Researcher: The target is an NTF2 fold immunity protein from Microbulbifer: MTTTIALLLLVSAPSFASECNRELAKEVGIKAIKSKFPNEHKEHKPFAVAADKQFWFVVPAVVGKYSRGGGAPEAVIEKKSCRVVRVSLAK

The starting nanobody is: QVQLQESGGGLVQAGGSLRLSCAASGSISSTDDMGWYRQAPGKEREFVAGIFWGDSPVYADSVKGRFTISRDNAKNTVYLQMNSLKPEDTAVYYCAVLVLQRDSSGRFIYGGNGYWGQGTQVTVSS

A model of the two together, with the target as the first chain:
């Protein structure tokens, strides 16, 4: 009788997603940008985070004078759910 | 509220070194992006170095290999180690908390709405 009682409750821990702070949003946003736009991810490092009341925005950190090329990636993360609601390139 | 106090500026001979410190107090987090800017007389304020949460530091081309930005989160202090100083490094150096804001075209840029220190003078004589 070799029944393993160890219930591998491989239950996801959704509580991680409920704490959508700036740190998590940056990680989630960068991952989404890298997945959809891998070249633009590489070309536009480092990334920074902005916010409004409802969303986090993960965007390239533009640190000099307005040196922005077309195709700069942006990820938008909903604060309530920590879901990526948009990944796009700037016009 | 965030308050920033720079220190460590002064007069130094070309080839010398200085270390600037920026002590931050108030509502500041170890995940806040921080940076150094400088402004020479008659010039626009320019980016020098930045430390970004979760990413490598970034340097202006003119200071790469000579300047190093670092952070001590326990002290809420950011440092700028300046080596191999040149007369063209002469400027007022400002510490800043870097805050992204949208410009009129909807692009995110670092704006002047972040917190800035009073500045510290660095003078490099030949």
């Amino acid at each position: 009788m070799t029944t393993t009682i160890a219930l591998l409750l491989l239950v996801s821990a959704p509580s991680f997603a409920s704490e959508c702070n700036r740190e998590l949003a940056k990680e989630v946003g960068i991952k989404a940008i890298k997945s959809k736009f891998p070249n633009e991810h590489k070309e536009h490092k480092p990334f920074a985070v902005a916010a409004d009341k409802q969303f986090w925005f993960v965007v390239p950190a533009v640190v000099g004078k307005y040196s922005r090329g077309g195709g700069a990636p942006e990820a938008v993360i909903e604060k309530k759910s920590c879901r990526v609601v948009r990944v796009s390139l700037a016009k | 509220q965030v308050q920033l106090q720079e220190s460590g500026g002064g007069l130094v001979q070309a080839g010398g070194s200085l270390r600037l410190s920026c002590a931050a107090s108030g509502s500041i987090s170890s995940t806040d992006d921080m940076g150094w800017y400088r402004q020479a007389p008659g010039k626009e304020r320019e980016f020098v170095a930045g430390i970004f949460w979760g990413d490598s530091p970034v340097y202006a081309d003119s200071v790469k290999g000579r300047f190093t930005i670092s952070r001590d989160n326990a002290k809420n202090t950011v440092y700028l180690q300046m080596n191999s100083l040149k007369p063209e490094d002469t400027a007022v150096y400002y510490c800043a908390v870097l805050v992204l804001q949208r410009d009129s075209s909807g692009r995110f840029i670092y704006g002047g709405n972040g917190y800035w220190g009073q500045g510290t003078q660095v003078t490099v004589s030949s």

Where does it sit?

Modeller: Its CDR2 meets the target's helical Glu23 and Lys26 and the loop at Pro46, while CDR3 covers the target's strand residues Ala48, Ala50, Phe57 and Val59. Numbering is sequential along each chain, without an antibody scheme. All structures and binding changes here are computed, and none is confirmed by measurement.

Researcher: Binder Leu100 rests on target Ala48 and Ala50. Is L100H predicted to be harmful or helpful?

Modeller: Harmful. No reliable pose emerges; a polar ring probably suits those methyl groups poorly.

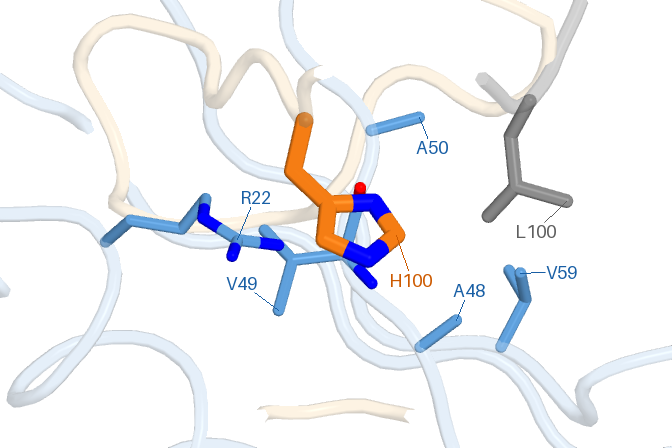
L100H overlaid on the earlier pose near target Ala48 and Ala50, with the old side chain gray, the new orange and target residues blue. These views use one predicted model apiece and draw its polar contacts as dashes; some don't hold up in repeat predictions, and the text doesn't count them.

Researcher: Binder Asp55 forms a salt bridge with target Lys26, touches Pro46 and hydrogen-bonds to Phe47's backbone. Is D55N an improvement or a regression?

Modeller: A predicted regression, with uncertain placement. Asparagine presumably gives up the charge pairing and offers nothing in exchange.

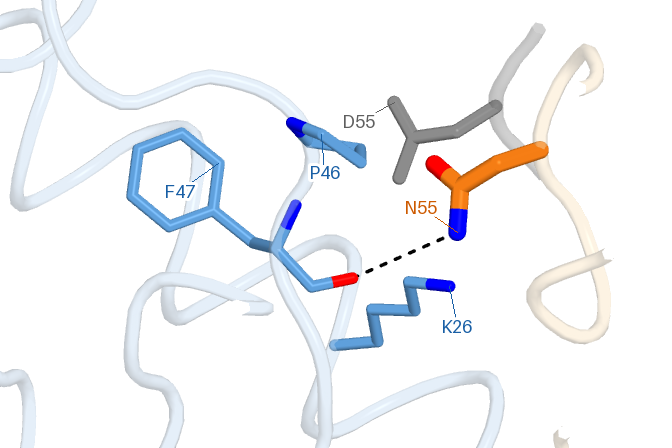
D55N beside target Lys26, Pro46 and Phe47.

Researcher: True or false: D55F, replacing that same aspartate, would boost predicted affinity.

Modeller: True, greatly, and it becomes the running best. Phe55 lies against target Ile30, Lys45, Pro46 and Phe47, while binder Thr31 gains packing and a hydrogen bond with target Glu23. Burying nonpolar surface apparently outweighs the lost salt bridge.

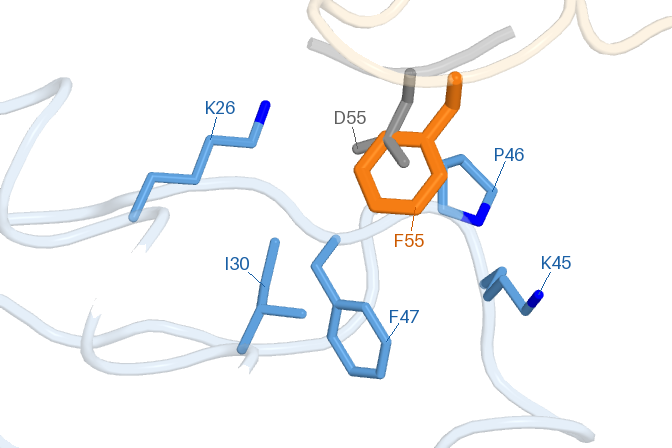
D55F among target Ile30, Lys45, Pro46 and Phe47.

Researcher: Binder Gln101 grazes target Ala50, and binder Phe108 covers Ala50, Phe57, Val59 and Glu74. My colleague thinks Q101L/F108L binds more poorly than the running best. Do you agree?

Modeller: Yes, much more poorly by prediction, without a dependable pose. Losing the ring may matter, but this step cannot separate the swaps.

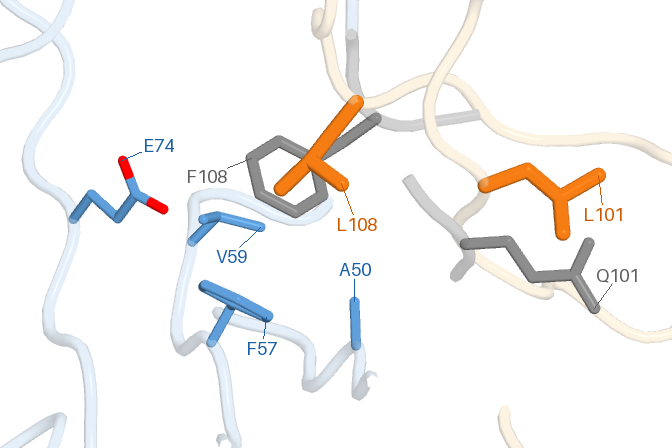
Q101L/F108L near target Ala50, Phe57, Val59 and Glu74.

Researcher: Tell me plainly whether F108Y, at that same ring, helps or harms.

Modeller: It helps predicted binding and is carried forward. Tyr108 keeps the packing on target Ala50, Phe57 and Val59 and hydrogen-bonds to Glu74; binder Arg102 also settles against target Phe57. The hydroxyl seems to suit the acidic edge of this nonpolar patch.

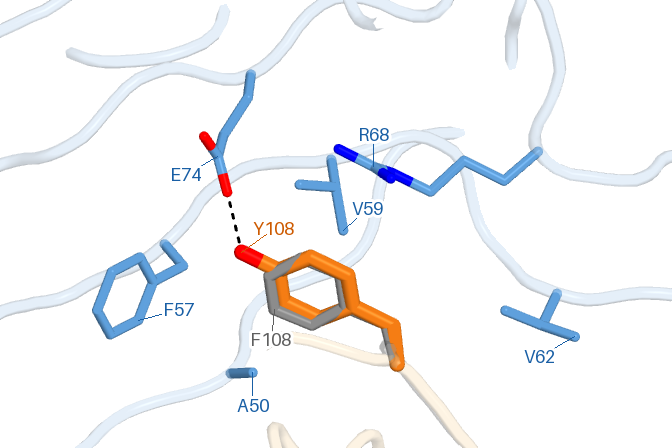
F108Y with target Ala50, Phe57, Val59 and Glu74.

Researcher: Binder Val58 touches target Pro46, and binder Arg102 lies on Phe57, near the like-charged Arg86. Is V58M/R102Y harmful or helpful?

Modeller: Very harmful in the prediction, with no trustworthy pose. Either the longer methionine or the rigid tyrosine could fit badly.

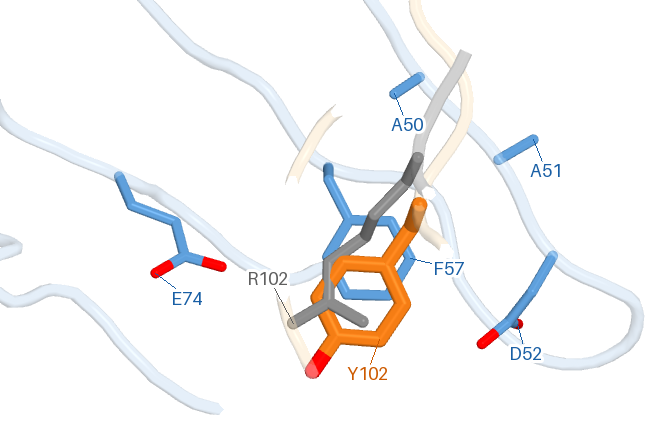
R102Y near target Ala50, Asp52, Phe57 and Glu74.

Researcher: F55Q/R102N replaces that arginine and the binder's ring against target Ile30 and Pro46. Improvement or regression?

Modeller: A large predicted regression. Gln55 still touches target Ile30, Pro46 and Phe47, bonding to the last one's backbone, but Asn102 holds no lasting contact. Binder Tyr110 gains target Ala48, while binder Tyr108 loses Phe57 and its bond to Glu74. Both loops may suffer, so neither swap takes sole blame.

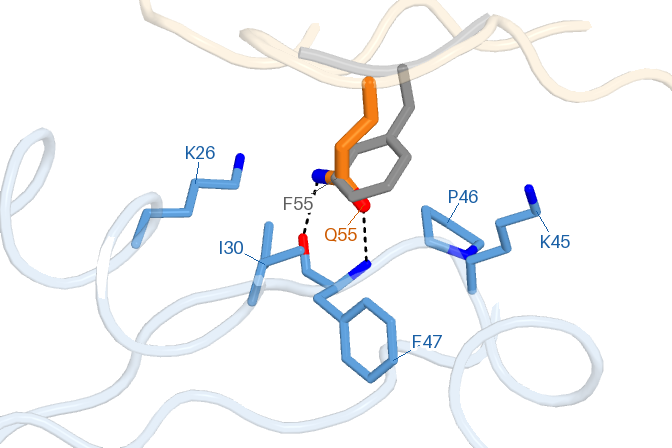
F55Q beside target Ile30, Pro46 and Phe47.

Researcher: Binder Tyr110 leans on target Val62. True or false: Y110P would raise affinity.

Modeller: False; predicted affinity falls sharply, and the pose is unresolved. Proline removes the aromatic ring and restricts the backbone, which could distort CDR3.

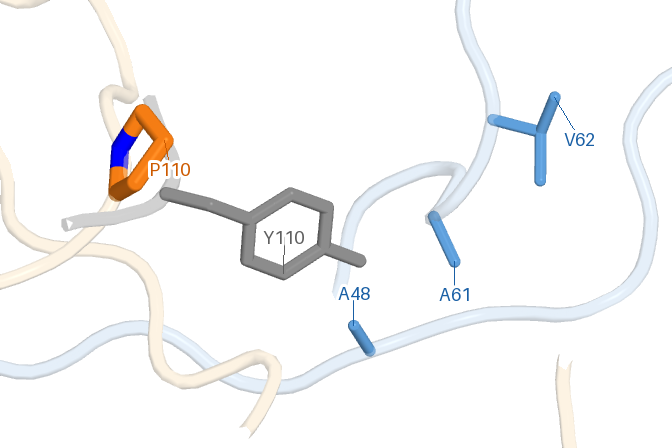
Y110P near target Ala48, Ala61 and Val62.

Researcher: Binder Phe52 contacts target Pro46, Ala61 and Val63. Is my colleague right to expect weaker binding from F52A?

Modeller: Yes, it is predicted to be far weaker, with no convincing placement. A methyl group probably cannot span the two target loops that the ring joins.

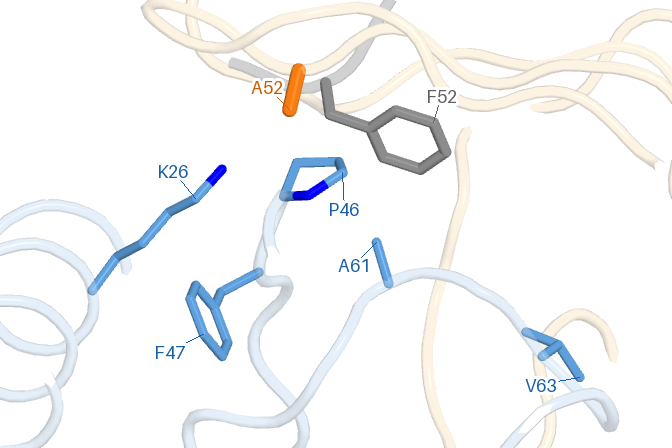
F52A with target Pro46, Ala61 and Val63.

Researcher: Binder Phe55 sits against target Ile30, Lys45, Pro46 and Phe47. Does F55R help or harm?

Modeller: It badly harms modelled binding, leaving the pose uncertain. Arginine likely sacrifices ring packing while bringing positive charge near the target's Lys26 and Lys45.

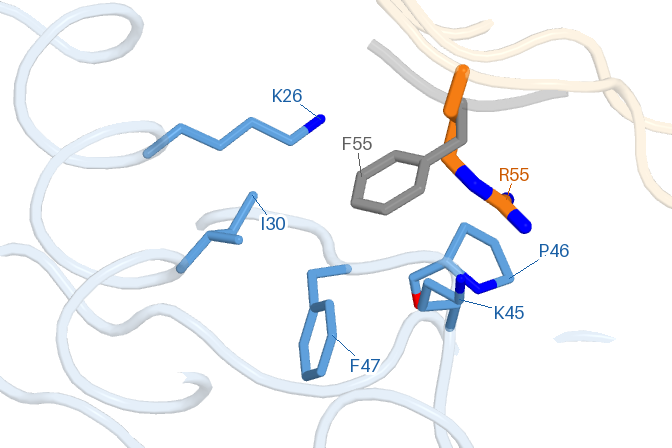
F55R overlaid on the earlier pose near target Lys26, Ile30 and Lys45.

Researcher: Binder Leu100 now touches target Ala48, Val49, Ala50 and Val62, while binder Gln101 brushes Ala50. Is L100Y/Q101L harmful or helpful?

Modeller: Strongly harmful, as computed, and no stable placement appears. Tyrosine may crowd the strand, though Q101L could contribute.

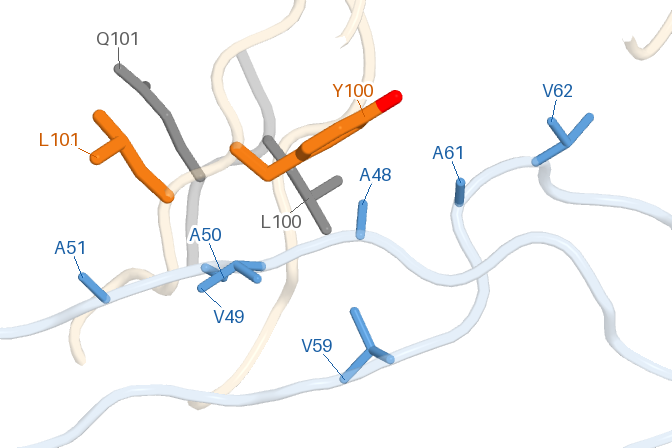
L100Y/Q101L near target Ala48, Val49, Ala50 and Val62.

Researcher: Binder Thr31 hydrogen-bonds to target Arg22 and Glu23, the former through backbone, and binder Arg102 rests on Phe57. Does T31P/R102L improve on the running best or regress?

Modeller: It is expected to regress severely, with no reliable pose. Proline lacks threonine's hydroxyl and backbone NH, and leucine lacks arginine's reach and charge. Either loss could be responsible.

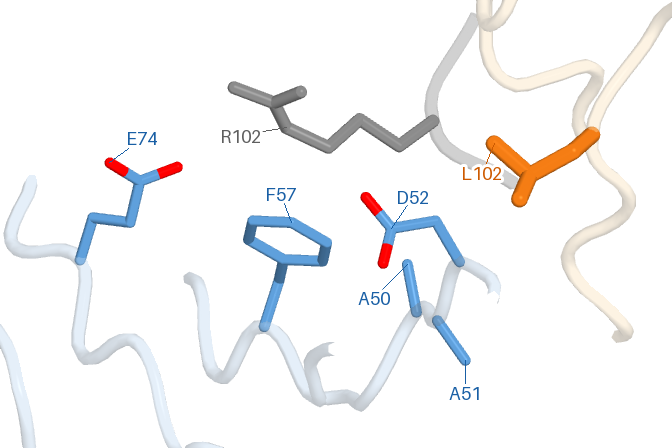
R102L overlaid on the earlier pose near target Asp52, Phe57 and Glu74.

Researcher: Binder Trp53 lies along target Glu23 and Lys26, with a backbone hydrogen bond to the lysine. True or false: W53E would boost affinity.

Modeller: False; computed affinity drops steeply, and placement is doubtful. Glutamate might pair with Lys26, but it probably loses broad packing and repels Glu23.

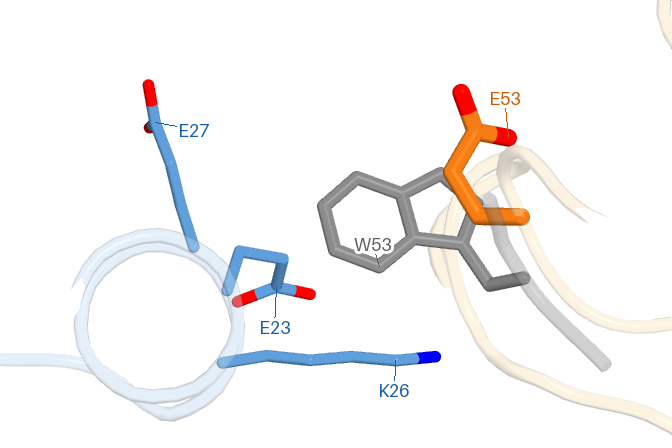
W53E beside target Glu23, Lys26 and Glu27.

Researcher: L100F replaces the binder's leucine over target Ala48, Val49, Ala50 and Val62. My colleague expects poorer binding. Your opinion?

Modeller: The prediction agrees, by a wide margin, and yields no credible pose. Phenylalanine is nonpolar too, so its size or flat shape is the likelier problem.

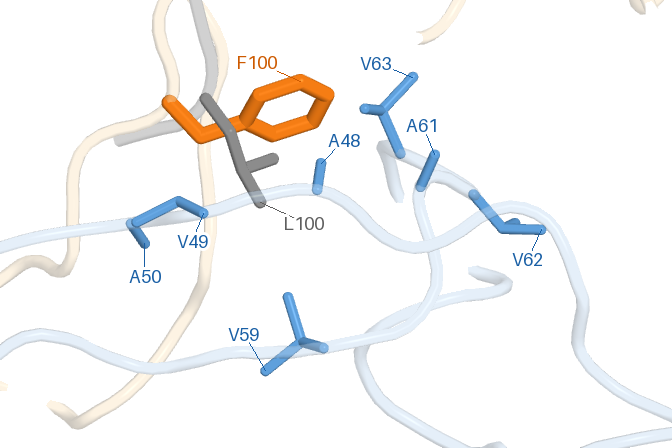
L100F near target Ala48, Val49, Ala50 and Val62.

Researcher: Plainly, does L100V, at the same contact, help or harm?

Modeller: It harms predicted binding greatly. Val100 only skims target Ala48, Val49, Ala50 and Val59, suggesting it is too short. New contacts from binder Phe52 to target Val62, Tyr108 to Glu74 and Tyr110 to Pro60's backbone do not compensate.

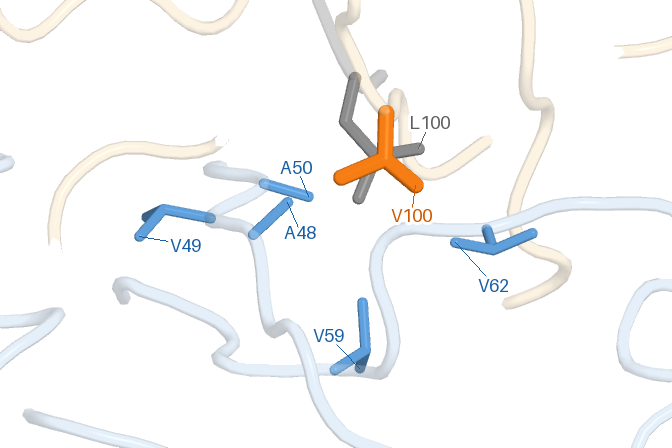
L100V with target Ala48, Val49, Ala50 and Val59.

Researcher: And is L100I, replacing that leucine with its isomer, harmful or helpful?

Modeller: Very harmful, the prediction says. Ile100 touches target Ala48, Ala50 and Ala61 but drops Val49 and Val62; binder Phe52 gains target Val62, and binder Tyr110 bonds to Pro60's backbone. The contacts hardly explain so large a loss, though branching next to the backbone may fit poorly, as with valine.

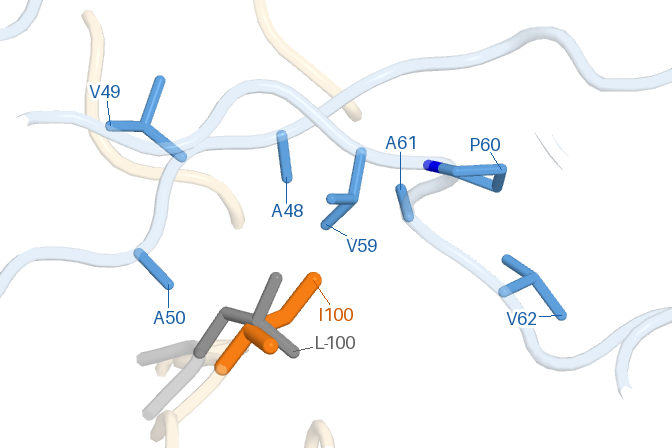
L100I near target Ala48, Ala50 and Ala61.

Researcher: Binder Tyr108 covers target Ala50, Phe57 and Val59 and bonds to Glu74. Is Y108M an improvement or a regression?

Modeller: A major predicted regression, with the pose in doubt. Flexible methionine offers neither ring nor hydroxyl, and both probably count here.

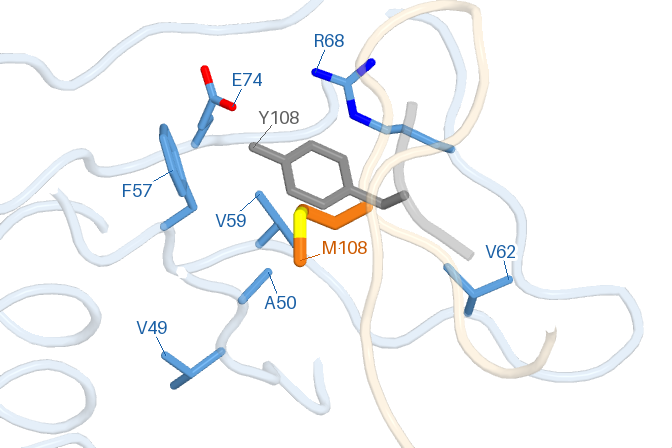
Y108M overlaid on the earlier pose near target Ala50, Phe57, Val59 and Glu74.

Researcher: Binder Val58 touches target Pro46, while binder Ile109 has no lasting target contact. True or false: V58T/I109F would boost affinity.

Modeller: True; predicted affinity rises, and this becomes the running best. Thr58 stays on target Pro46, and Phe109 just brushes Val63. These small changes don't explain the gain, and neither swap can be credited alone.

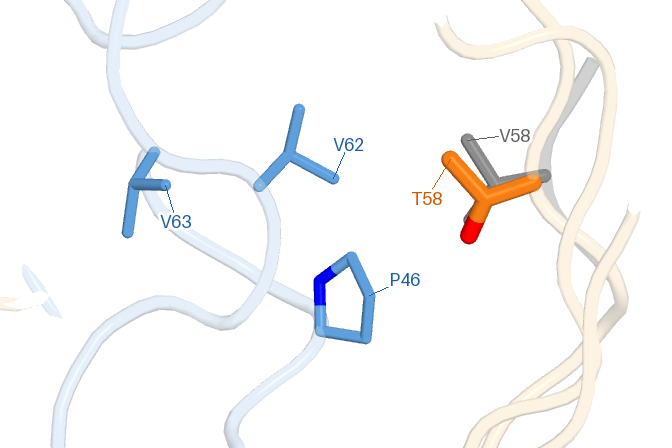
V58T with target Pro46, Val62 and Val63.

Researcher: Which design comes out best overall?

Modeller: The one carrying D55F/V58T/F108Y/I109F, with a confidently modelled interface and far better predicted binding than the start: QVQLQESGGGLVQAGGSLRLSCAASGSISSTDDMGWYRQAPGKEREFVAGIFWGFSPTYADSVKGRFTISRDNAKNTVYLQMNSLKPEDTAVYYCAVLVLQRDSSGRYFYGGNGYWGQGTQVTVSS

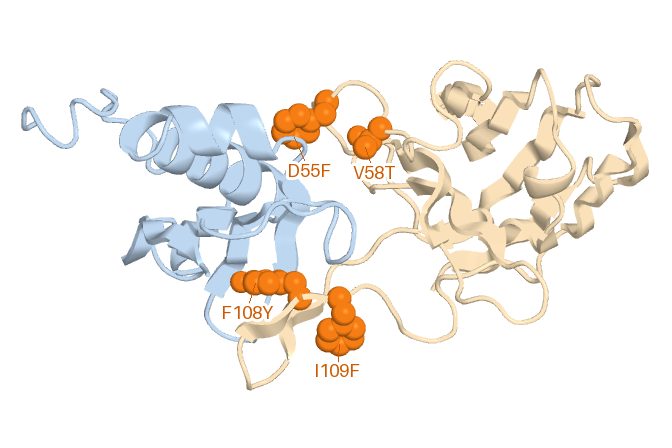
The final complex, with the target pale blue, the binder pale orange and side chains differing from the start as orange spheres.

Researcher: So what does this target want from a binder?

Modeller: The predictions favor aromatic packing from CDR2: Phe52 on target Pro46 and Ala61, Trp53 along Glu23 and Lys26, and Phe55 against Ile30 and the Pro46 loop. In CDR3 they favor leucine specifically at 100, over target Ala48 to Ala50, tyrosine at 108, covering Phe57 and Val59 while bonding to Glu74, and Tyr110 against the Ala61 loop.

Polar contacts complete the final model: binder Thr31 bonds to target Arg22 and Glu23, and binder Asp33 pairs with Arg22 and Lys26. Binder Arg102 pairs with target Glu74 and seems worth keeping, although it is never swapped alone. Thr58 and Phe109 are supported only as a pair.

The predictions argue against rings or beta-branched residues at binder position 100, polar or charged replacements for Phe55, and removing the ring at 52, 53, 108 or 110.